Design review of a nanobody against an Oscillatoriales TNase-like domain

The binder covered a largely helical surface on a TNase-like domain-containing protein from Oscillatoriales. Leucine, isoleucine and aromatic side chains lay there among serines and acidic residues, with short strands and loops along the edge. All structures, and all gains, losses and ties reported here, were computed rather than measured.

Target sequence, possibly one domain of the protein: MKMKVAFITDGDTIGVICPSQFEGNKRLRLVGIDCPERKSVEGQIARDYTYSLCPPNQEIKVVLVTGDRHWGRLVGAVYIEEGIYVNELIVSAGWARAVPEFQIQTPQWERIVKAEEWAKRRKLGIWAEGANSRGSQYK

Starting binder, a 117-residue nanobody (VHH): QVQLQESGGGLVQPGGSLRLSCAASGFTLDDRVLRWYRQAPGEEREFVAFISNSYGVTNYADSVKGRFTISRDNGKNTLYLQMNSLKPEDTAVYFCVAYLPGGGKSWGQGTQVTVSS

Backbone model:
Amino acid sequence: MKMKVAFITDGDTIGVICPSQFEGNKRLRLVGIDCPERKSVEGQIARDYTYSLCPPNQEIKVVLVTGDRHWGRLVGAVYIEEGIYVNELIVSAGWARAVPEFQIQTPQWERIVKAEEWAKRRKLGIWAEGANSRGSQYK
Amino acid sequence: QVQLQESGGGLVQPGGSLRLSCAASGFTLDDRVLRWYRQAPGEEREFVAFISNSYGVTNYADSVKGRFTISRDNGKNTLYLQMNSLKPEDTAVYFCVAYLPGGGKSWGQGTQVTVSS
């Protein structure tokens, strides 16, 4: 389903526009991943990373979670192109954890797991030594 | 202060190659999403290429797939665009773009590429 990004709330939550389906903006939660809390330093960096992938006005493809009948809050997988999986890229940068409890609902779950292993092995983002003491600096 | 400076443009014959550079200062390119755009006279800026963090996912506009390659050298804090098999329709000013902390973005000043016999 095609949508447009309106704004970025935090690393795993964005505002979207889809006039063919609903009026105004709706919140979309990125399925299967979990970013640091938005008030933390790491959460602010995660938000900025998500912004860099899908800034306002970016056209996106959304695969909604089964049973999303409540157009007030959406949950889904986000792609900026076929094969460019936003949920995966946030995890690959070390700015989200995989959430195994959502494996069945998460498209291409193995890509999420592989991306998390990549980030851990390279000690990126939340996996870095002393990550909670890094402040806002970004290497 | 974040700054981006493109270079490497010029005049080239059809079928030729150029390598564009985008040097960043005031921030590091590590783990940032980076893009190239281009703008031909009288047209809007159009997407050319995307590169993710060190994970290395890339994407290209259909018009340049197979001919252009985006890359980065974090040691030199520089983004590159290798352009092969250039065509007259590739004539444009090429810009690099970085997205900053806090949701802002920075554009370079652009470098002219002209493909003409």
């Amino acid at each position: 389903m095609k949508m447009k990004v309106a704004f970025i709330t935090d690393g795993d939550t964005i505002g979207v526009i889809c006039p063919s389906q609903f009026e105004g903006n709706k919140r979309l939660r990125l399925v299967g991943i979990d970013c640091p809390e938005r008030k933390s330093v790491e959460g602010q960096i995660a938000r900025d990373y998500t912004y860099s992938l899908c800034p306002p006005n970016q056209e996106i493809k959304v695969v909604l979670v089964t049973g999303d009948r409540h157009w007030g809050r959406l949950v889904g997988a986000v792609y900026i192109e076929e094969g460019i999986y936003v949920n995966e890229l946030i995890v690959s940068a070390g700015w989200a954890r995989a959430v195994p409890e959502f494996q069945i609902q998460t498209p291409q779950w193995e890509r999420i797991v592989k991306a998390e292993e990549w980030a851990k092995r390279r000690k990126l983002g939340i996996w870095a030594e002393g990550a909670n003491s890094r402040g806002s600096q970004y290497k | 202060q974040v700054q981006l400076q493109e270079s490497g443009g010029g005049l080239v014959q059809p079928g030729g190659s150029l390598r564009l550079s985008c040097a960043a200062s005031g921030f590091t390119l590590d783990d940032r999403v980076l893009r190239w755009y281009r703008q031909a006279p009288g047209e809007e800026r159009e997407f050319v290429a995307f590169i993710s963090n060190s994970y290395g996912v890339t994407n290209y506009a259909d018009s340049v797939k197979g001919r252009f390659t985006i890359s980065r050298d974090n040691g030199k804090n520089t983004l590159y665009l290798q352009m092969n098999s250039l065509k007259p329709e590739d004539t444009a000013v090429y810009f690099c773009v970085a997205y900053l902390p806090g949701g802002g973005k920075s554009w370079g000043q652009g470098t002219q590429v002209t493909v003409s016999s």

Numbering is sequential along each chain and follows no antibody scheme. All mutations were in the binder, and each trial was built on and compared with the baseline, the best design up to that point.

Trial 1 combined D30Y+V57T. In CDR1, D30 had no stable contact with the target, while V57 in CDR2 rested against the target's L89. The pair was predicted to hurt binding. Y30 found no partner, and T57 only grazed the target's I84 and L89. Threonine swaps a valine methyl for a hydroxyl, which may suit those hydrocarbon side chains less well, though this trial could not separate the mutations.

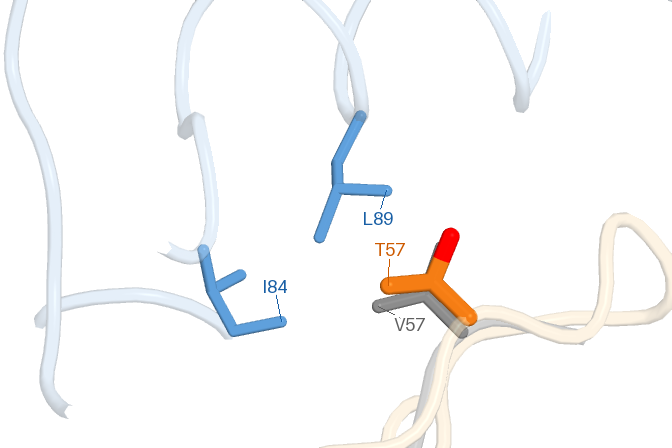
V57T beside the target's I84 and L89, with the old side chain in gray, the new one in orange and target residues in blue. Throughout, dashed lines are the polar contacts of just the one model drawn; some don't hold up in repeat predictions, and the text doesn't count them.

Trial 2 tested D30L+Y55E. D30 made no lasting contact, whereas Y55 in CDR2 hydrogen-bonded to the target's E88 and packed against E88, L89, S92, A115 and W118. Predicted recognition of the target was far poorer than in the baseline. The variant could not be placed reliably on the target. Glutamate would remove a broad ring and bring negative charge near E88, making Y55E the likelier cause.

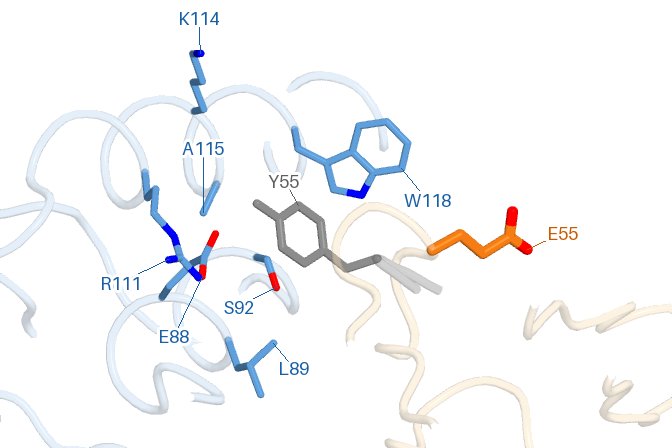
Y55E with target residues including E88, L89, S92, A115 and W118.

Trial 3 changed CDR3 with Y99Q+G102W. Y99 lay against the target's Y51, S52 and P55, and the backbone of G102 hydrogen-bonded to the target's D48. With both mutations, the binder was expected to grip the target much worse. No dependable complex emerged. Losing the tyrosine's flat packing surface, fitting a tryptophan into a glycine's place, or both could have been responsible.

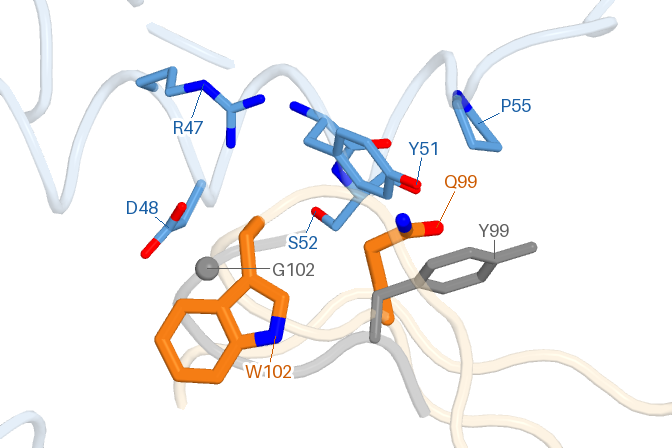
Y99Q+G102W laid onto the earlier design's pose, with the target's R47, D48, Y51, S52 and P55.

Trial 4 paired D31E+Y55R. D31 in CDR1 only brushed the target's Y49, and Y55 held its hydrogen bond to the target's E88 and its packing from L89 across to W118. Adding the pair was predicted to make binding much weaker. The binder's position became too uncertain to assign contacts. Arginine might in principle pair with E88, so the result suggested that opposite charge could not replace the ring, although D31E may have contributed.

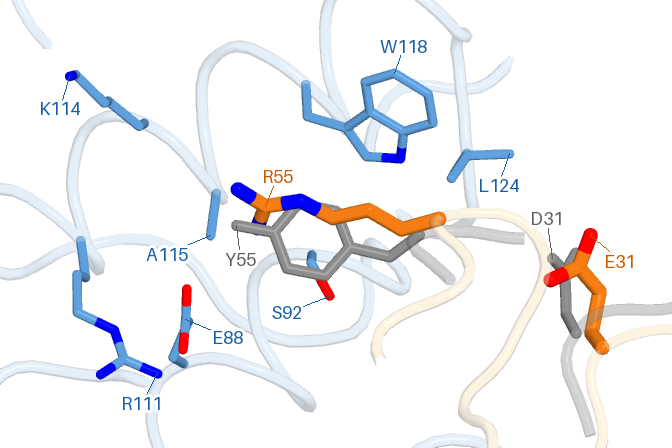
Y55R+D31E with target residues including E88, S92, W118 and L124.

Trial 5 took V57T alone, replacing the valine that sat against the target's L89. In the modelled complex, this was a strongly affinity-reducing change. No reliable binding arrangement was found. The two side chains are nearly the same shape, which pointed to polarity as the problem. The contacts did not explain why the same mutation had fared less badly alongside D30Y.

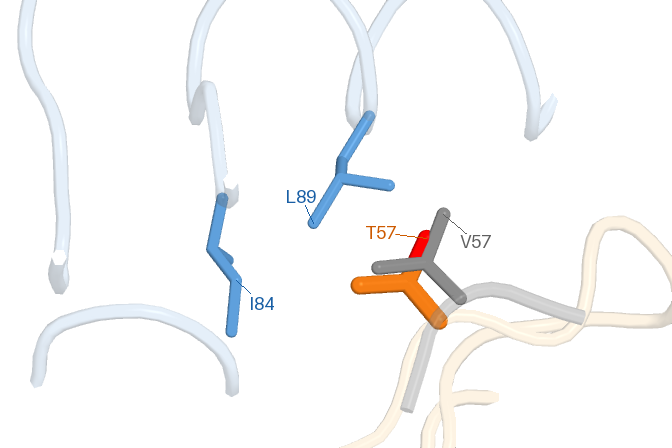
V57T next to the target's I84 and L89.

Trial 6 introduced D31G+R32Y in CDR1. D31 lightly touched the target's Y49, and R32 had no steady partner. When these entered the baseline, predicted binding declined. Neither new residue engaged the target. So slight a loss of contact hardly explained the result, and a change in the loop's shape or flexibility was only a possibility.

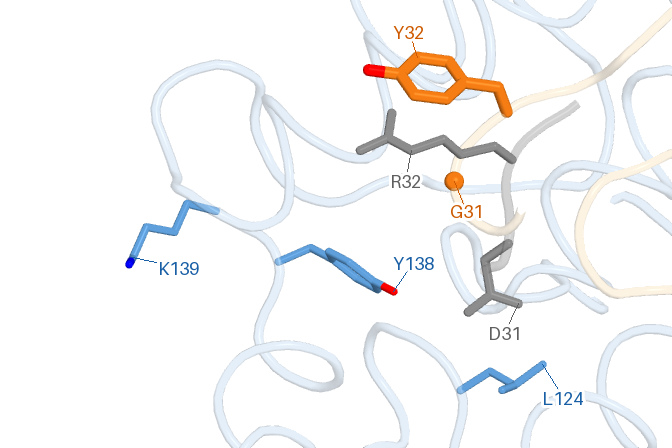
D31G+R32Y with the target's L124, Y138 and K139.

Trial 7 made the single mutation Y55N, at the tyrosine that bonded to the target's E88 and lay against L89, S92, A115 and W118. It appeared to hurt predicted binding severely. The binder no longer took up a well-defined position. Asparagine can donate a hydrogen bond, but it probably lacked both the reach and the surface of tyrosine. With no other mutation present, this loss belonged to position 55.

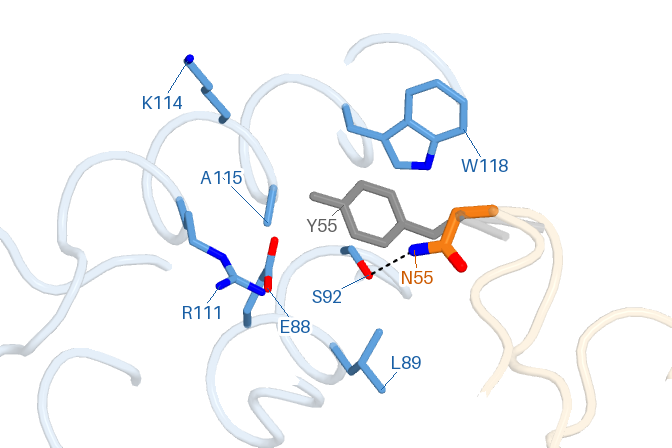
Y55N with target residues including E88, L89, S92, A115 and W118.

Trial 8 tested F50A in CDR2, where the phenylalanine packed against the target's L53, I84 and L89. Computed recognition of the target was far poorer than in the baseline. The variant yielded no trustworthy placement. Those target residues formed a hydrophobic patch, and cutting the ring back to a methyl group probably left a gap over it.

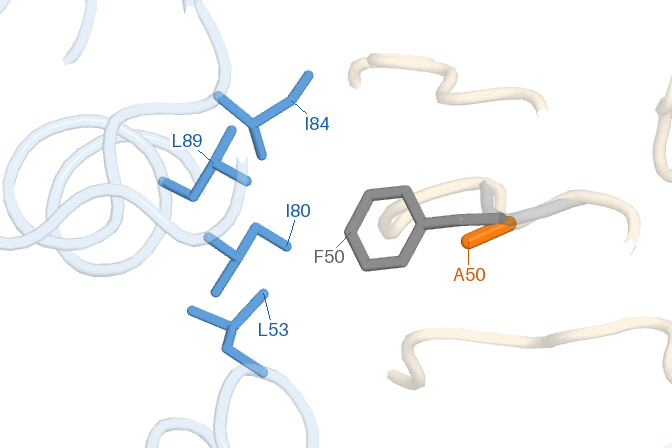
F50A laid onto the earlier design's pose, with the target's L53, I80, I84 and L89.

Trial 9 tried Y55L, again replacing the tyrosine that reached the target's E88 and spanned the surface from L89 to W118. The binder was predicted to hold the target much less well. Its place on the target could not be established. Leucine is hydrophobic but has neither a flat ring nor a hydroxyl. Together with the glutamate, arginine and asparagine variants, this suggested that the site needed tyrosine's combination of shape and hydrogen bonding.

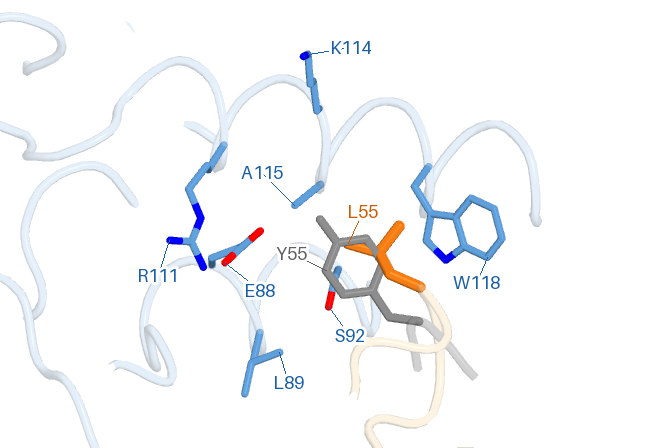
Y55L with target residues including E88, L89, S92, A115 and W118.

Trial 10 combined D30S+K105E, in CDR1 and CDR3 respectively. Neither original residue had a persistent contact with the target. Adding the pair was expected to make binding tighter, and the variant became the baseline. S30 still had no partner, while E105 lightly touched the target's Y51. A carboxylate can accept a hydrogen bond from a tyrosine hydroxyl, but this contact was faint, and neither mutation could be credited alone.

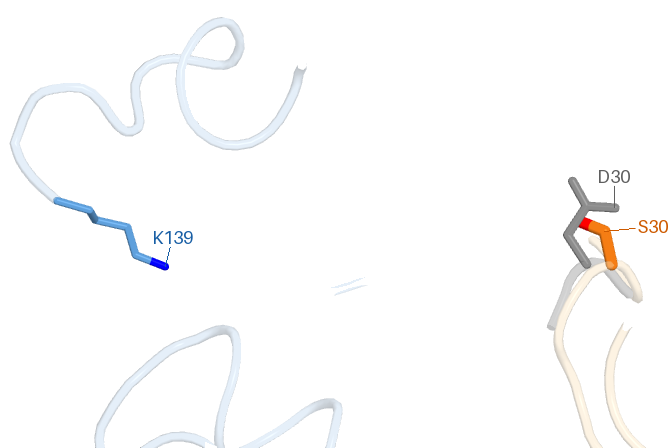
D30S with the target's K139.

Trial 11 made G103A in CDR3. In the new baseline, G103 was only in glancing contact with the target's D48 and Y51. The computed effect was a reduction in affinity, so glycine stayed. A103 had no stable contact with the target. Glycine permits backbone angles and close approaches that other residues do not, and even a methyl group may have shifted this part of the loop.

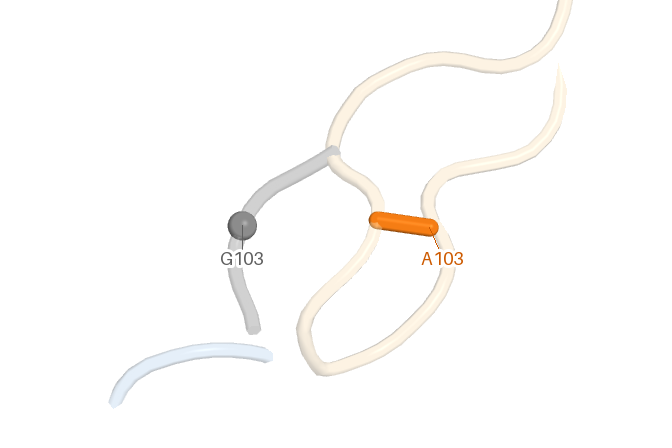
G103A, with the old binder laid onto the new pose and no target residue close enough to draw.

Trial 12 tested D31G+N53D. D31 skimmed the target's Y49 and L124, while N53 in CDR2 hydrogen-bonded to the backbone of the target's S92 and packed against A93. With the pair introduced, predicted binding improved, and both mutations were carried forward. G31 kept a faint touch on Y49, and D53 had no steady contact. The contacts did not account for the gain, though N53's hydrogen bond was evidently dispensable here. D31G had also been part of the unfavorable pair in trial 6, so its own effect remained unknown.

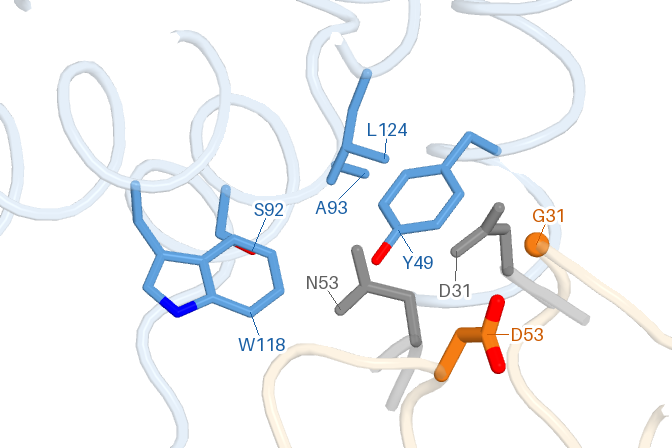
N53D+D31G with the target's Y49, S92, A93, W118 and L124.

Trial 13 made G102F, at the CDR3 glycine whose backbone bonded to the target's D48. The mutation seemed to help predicted binding and joined the baseline. F102 preserved the backbone bond, and the binder's V33 gained packing against the target's S52, perhaps because the binder sat more snugly on that helix. Since an aromatic ring fitted here, Y99Q became the stronger suspect in trial 3, although tryptophan is larger and was never tested alone.

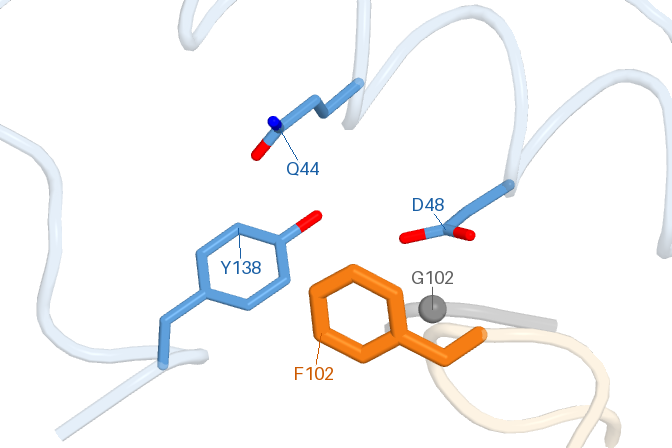
G102F with the target's Q44, D48 and Y138.

Trial 14 tested T58I in CDR2, where the threonine had no regular contact with the target. Modelled recognition was improved over the baseline, and the mutation was kept. I58 did not engage the target either, so direct contacts offered no explanation. Isoleucine may have steadied the stretch carrying the binder's V57 and N59, both of which faced the target.

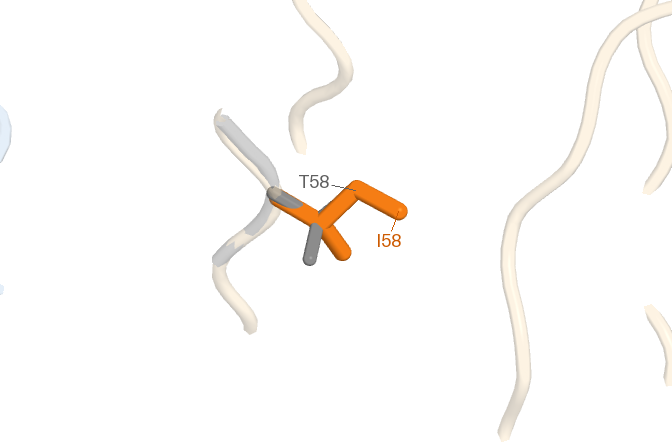
T58I, with no target residue close enough to draw.

Trial 15 combined N59K+G103L. N59 in CDR2 hydrogen-bonded to the backbone of the target's E82 and rested on I84, and the backbone of G103 now bonded to the target's Y51. The binder was predicted to grip the target about the same, and the baseline was unchanged. K59 kept the I84 packing without the hydrogen bond, and L103 lost contact. The binder's F102 gave up its D48 bond and the packing it had by then acquired on the target's Q44, while the binder's P101 settled against D48 and Y51. The new packing, or lysine's charge near the target's E81 and E82, may have offset the losses.

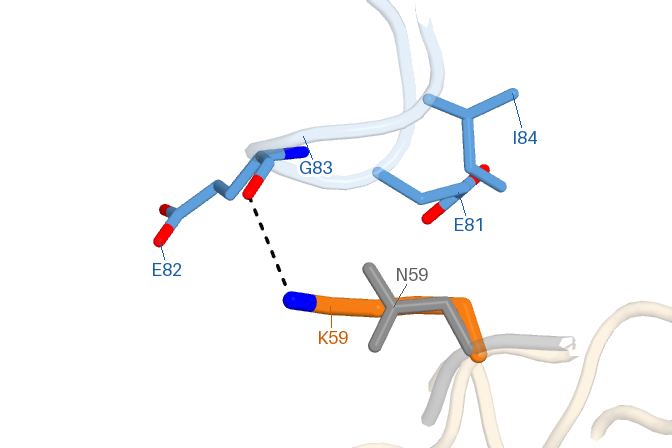
N59K with the target's E81, E82, G83 and I84.

Trial 16 made R35S in CDR1. R35 hydrogen-bonded to the backbone of the target's S52 and L53, and both packed against and formed a salt bridge with the target's E81. The substitution was expected to make binding much weaker and was not kept. No credible placement remained. Serine is short and uncharged, so it presumably could not link the backbone carbonyls at the helix end to the nearby carboxylate as arginine had.

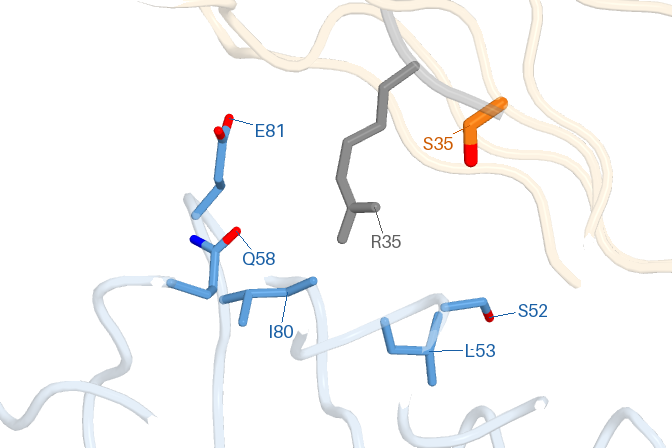
R35S with the target's S52, L53, Q58, I80 and E81.

Trial 17 paired G31S+G103F. G31 just reached the target's Y49, and G103 made its backbone bond to the target's Y51. In the modelled complex the pair reduced affinity, and the baseline stood. Neither new residue held a contact. The binder's D53 gained a hydrogen bond to the target's Y49 and its P101 packed on D48, but F102 again lost its hold on Q44 and D48. The resemblance to trial 15 suggested that bulk at position 103 rearranged CDR3, though G31S may have shared in the loss.

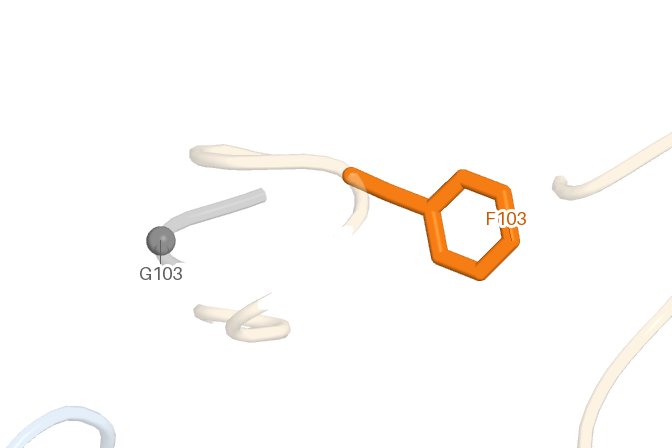
G103F, with the old binder laid onto the new pose and no target residue close enough to draw.

The best design came from trial 14 and carried D30S+D31G+N53D+T58I+G102F+K105E. It was predicted to bind far better than the starting nanobody, with a confidently modelled interface.

Its sequence: QVQLQESGGGLVQPGGSLRLSCAASGFTLSGRVLRWYRQAPGEEREFVAFISDSYGVINYADSVKGRFTISRDNGKNTLYLQMNSLKPEDTAVYFCVAYLPFGGESWGQGTQVTVSS

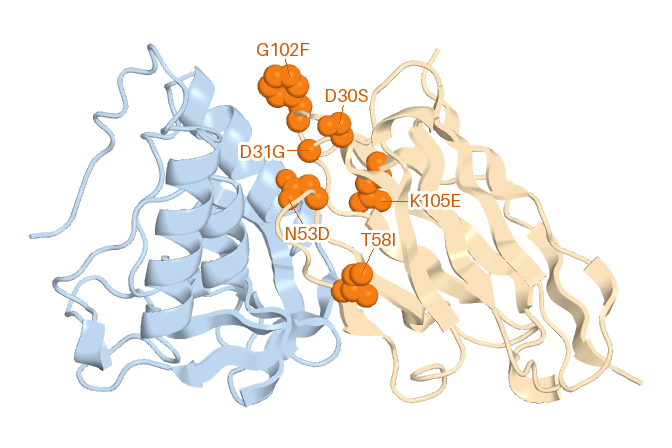
The whole final complex, with the target in pale blue, the binder in pale orange and the side chains that differ from the start as orange spheres.

The predictions favored a binder that kept a large hydrophobic ring at position 50 over the target's L53, I84 and L89, with nonpolar valine beside it at 57. They favored tyrosine at 55, bonding to the target's E88 and packing toward W118, and arginine at 35, joining the backbone of the target's S52 and L53 to E81. Shrinking F50 or R35, making V57 polar and every tested replacement of Y55 were the changes most clearly to avoid.

Along the target's helix from Q44 to L53, the predictions favored phenylalanine at binder position 102, with its backbone bond to D48 intact. Glycine was the safest choice at 103, since every replacement lost contact and none came in an improved design. The binder's Y99 also looked worth keeping, though it was never changed alone. In the best design, the binder's E105 hydrogen-bonded to the target's Y51, and framework K65 formed a salt bridge with the target's E82, close to a like-charge approach from the binder's D62 that went untested. Binder positions 30, 31, 53 and 58 had little direct contact in that design and accepted change, so the predictions favored varying such peripheral sites while preserving R35, F50, Y55 and V57.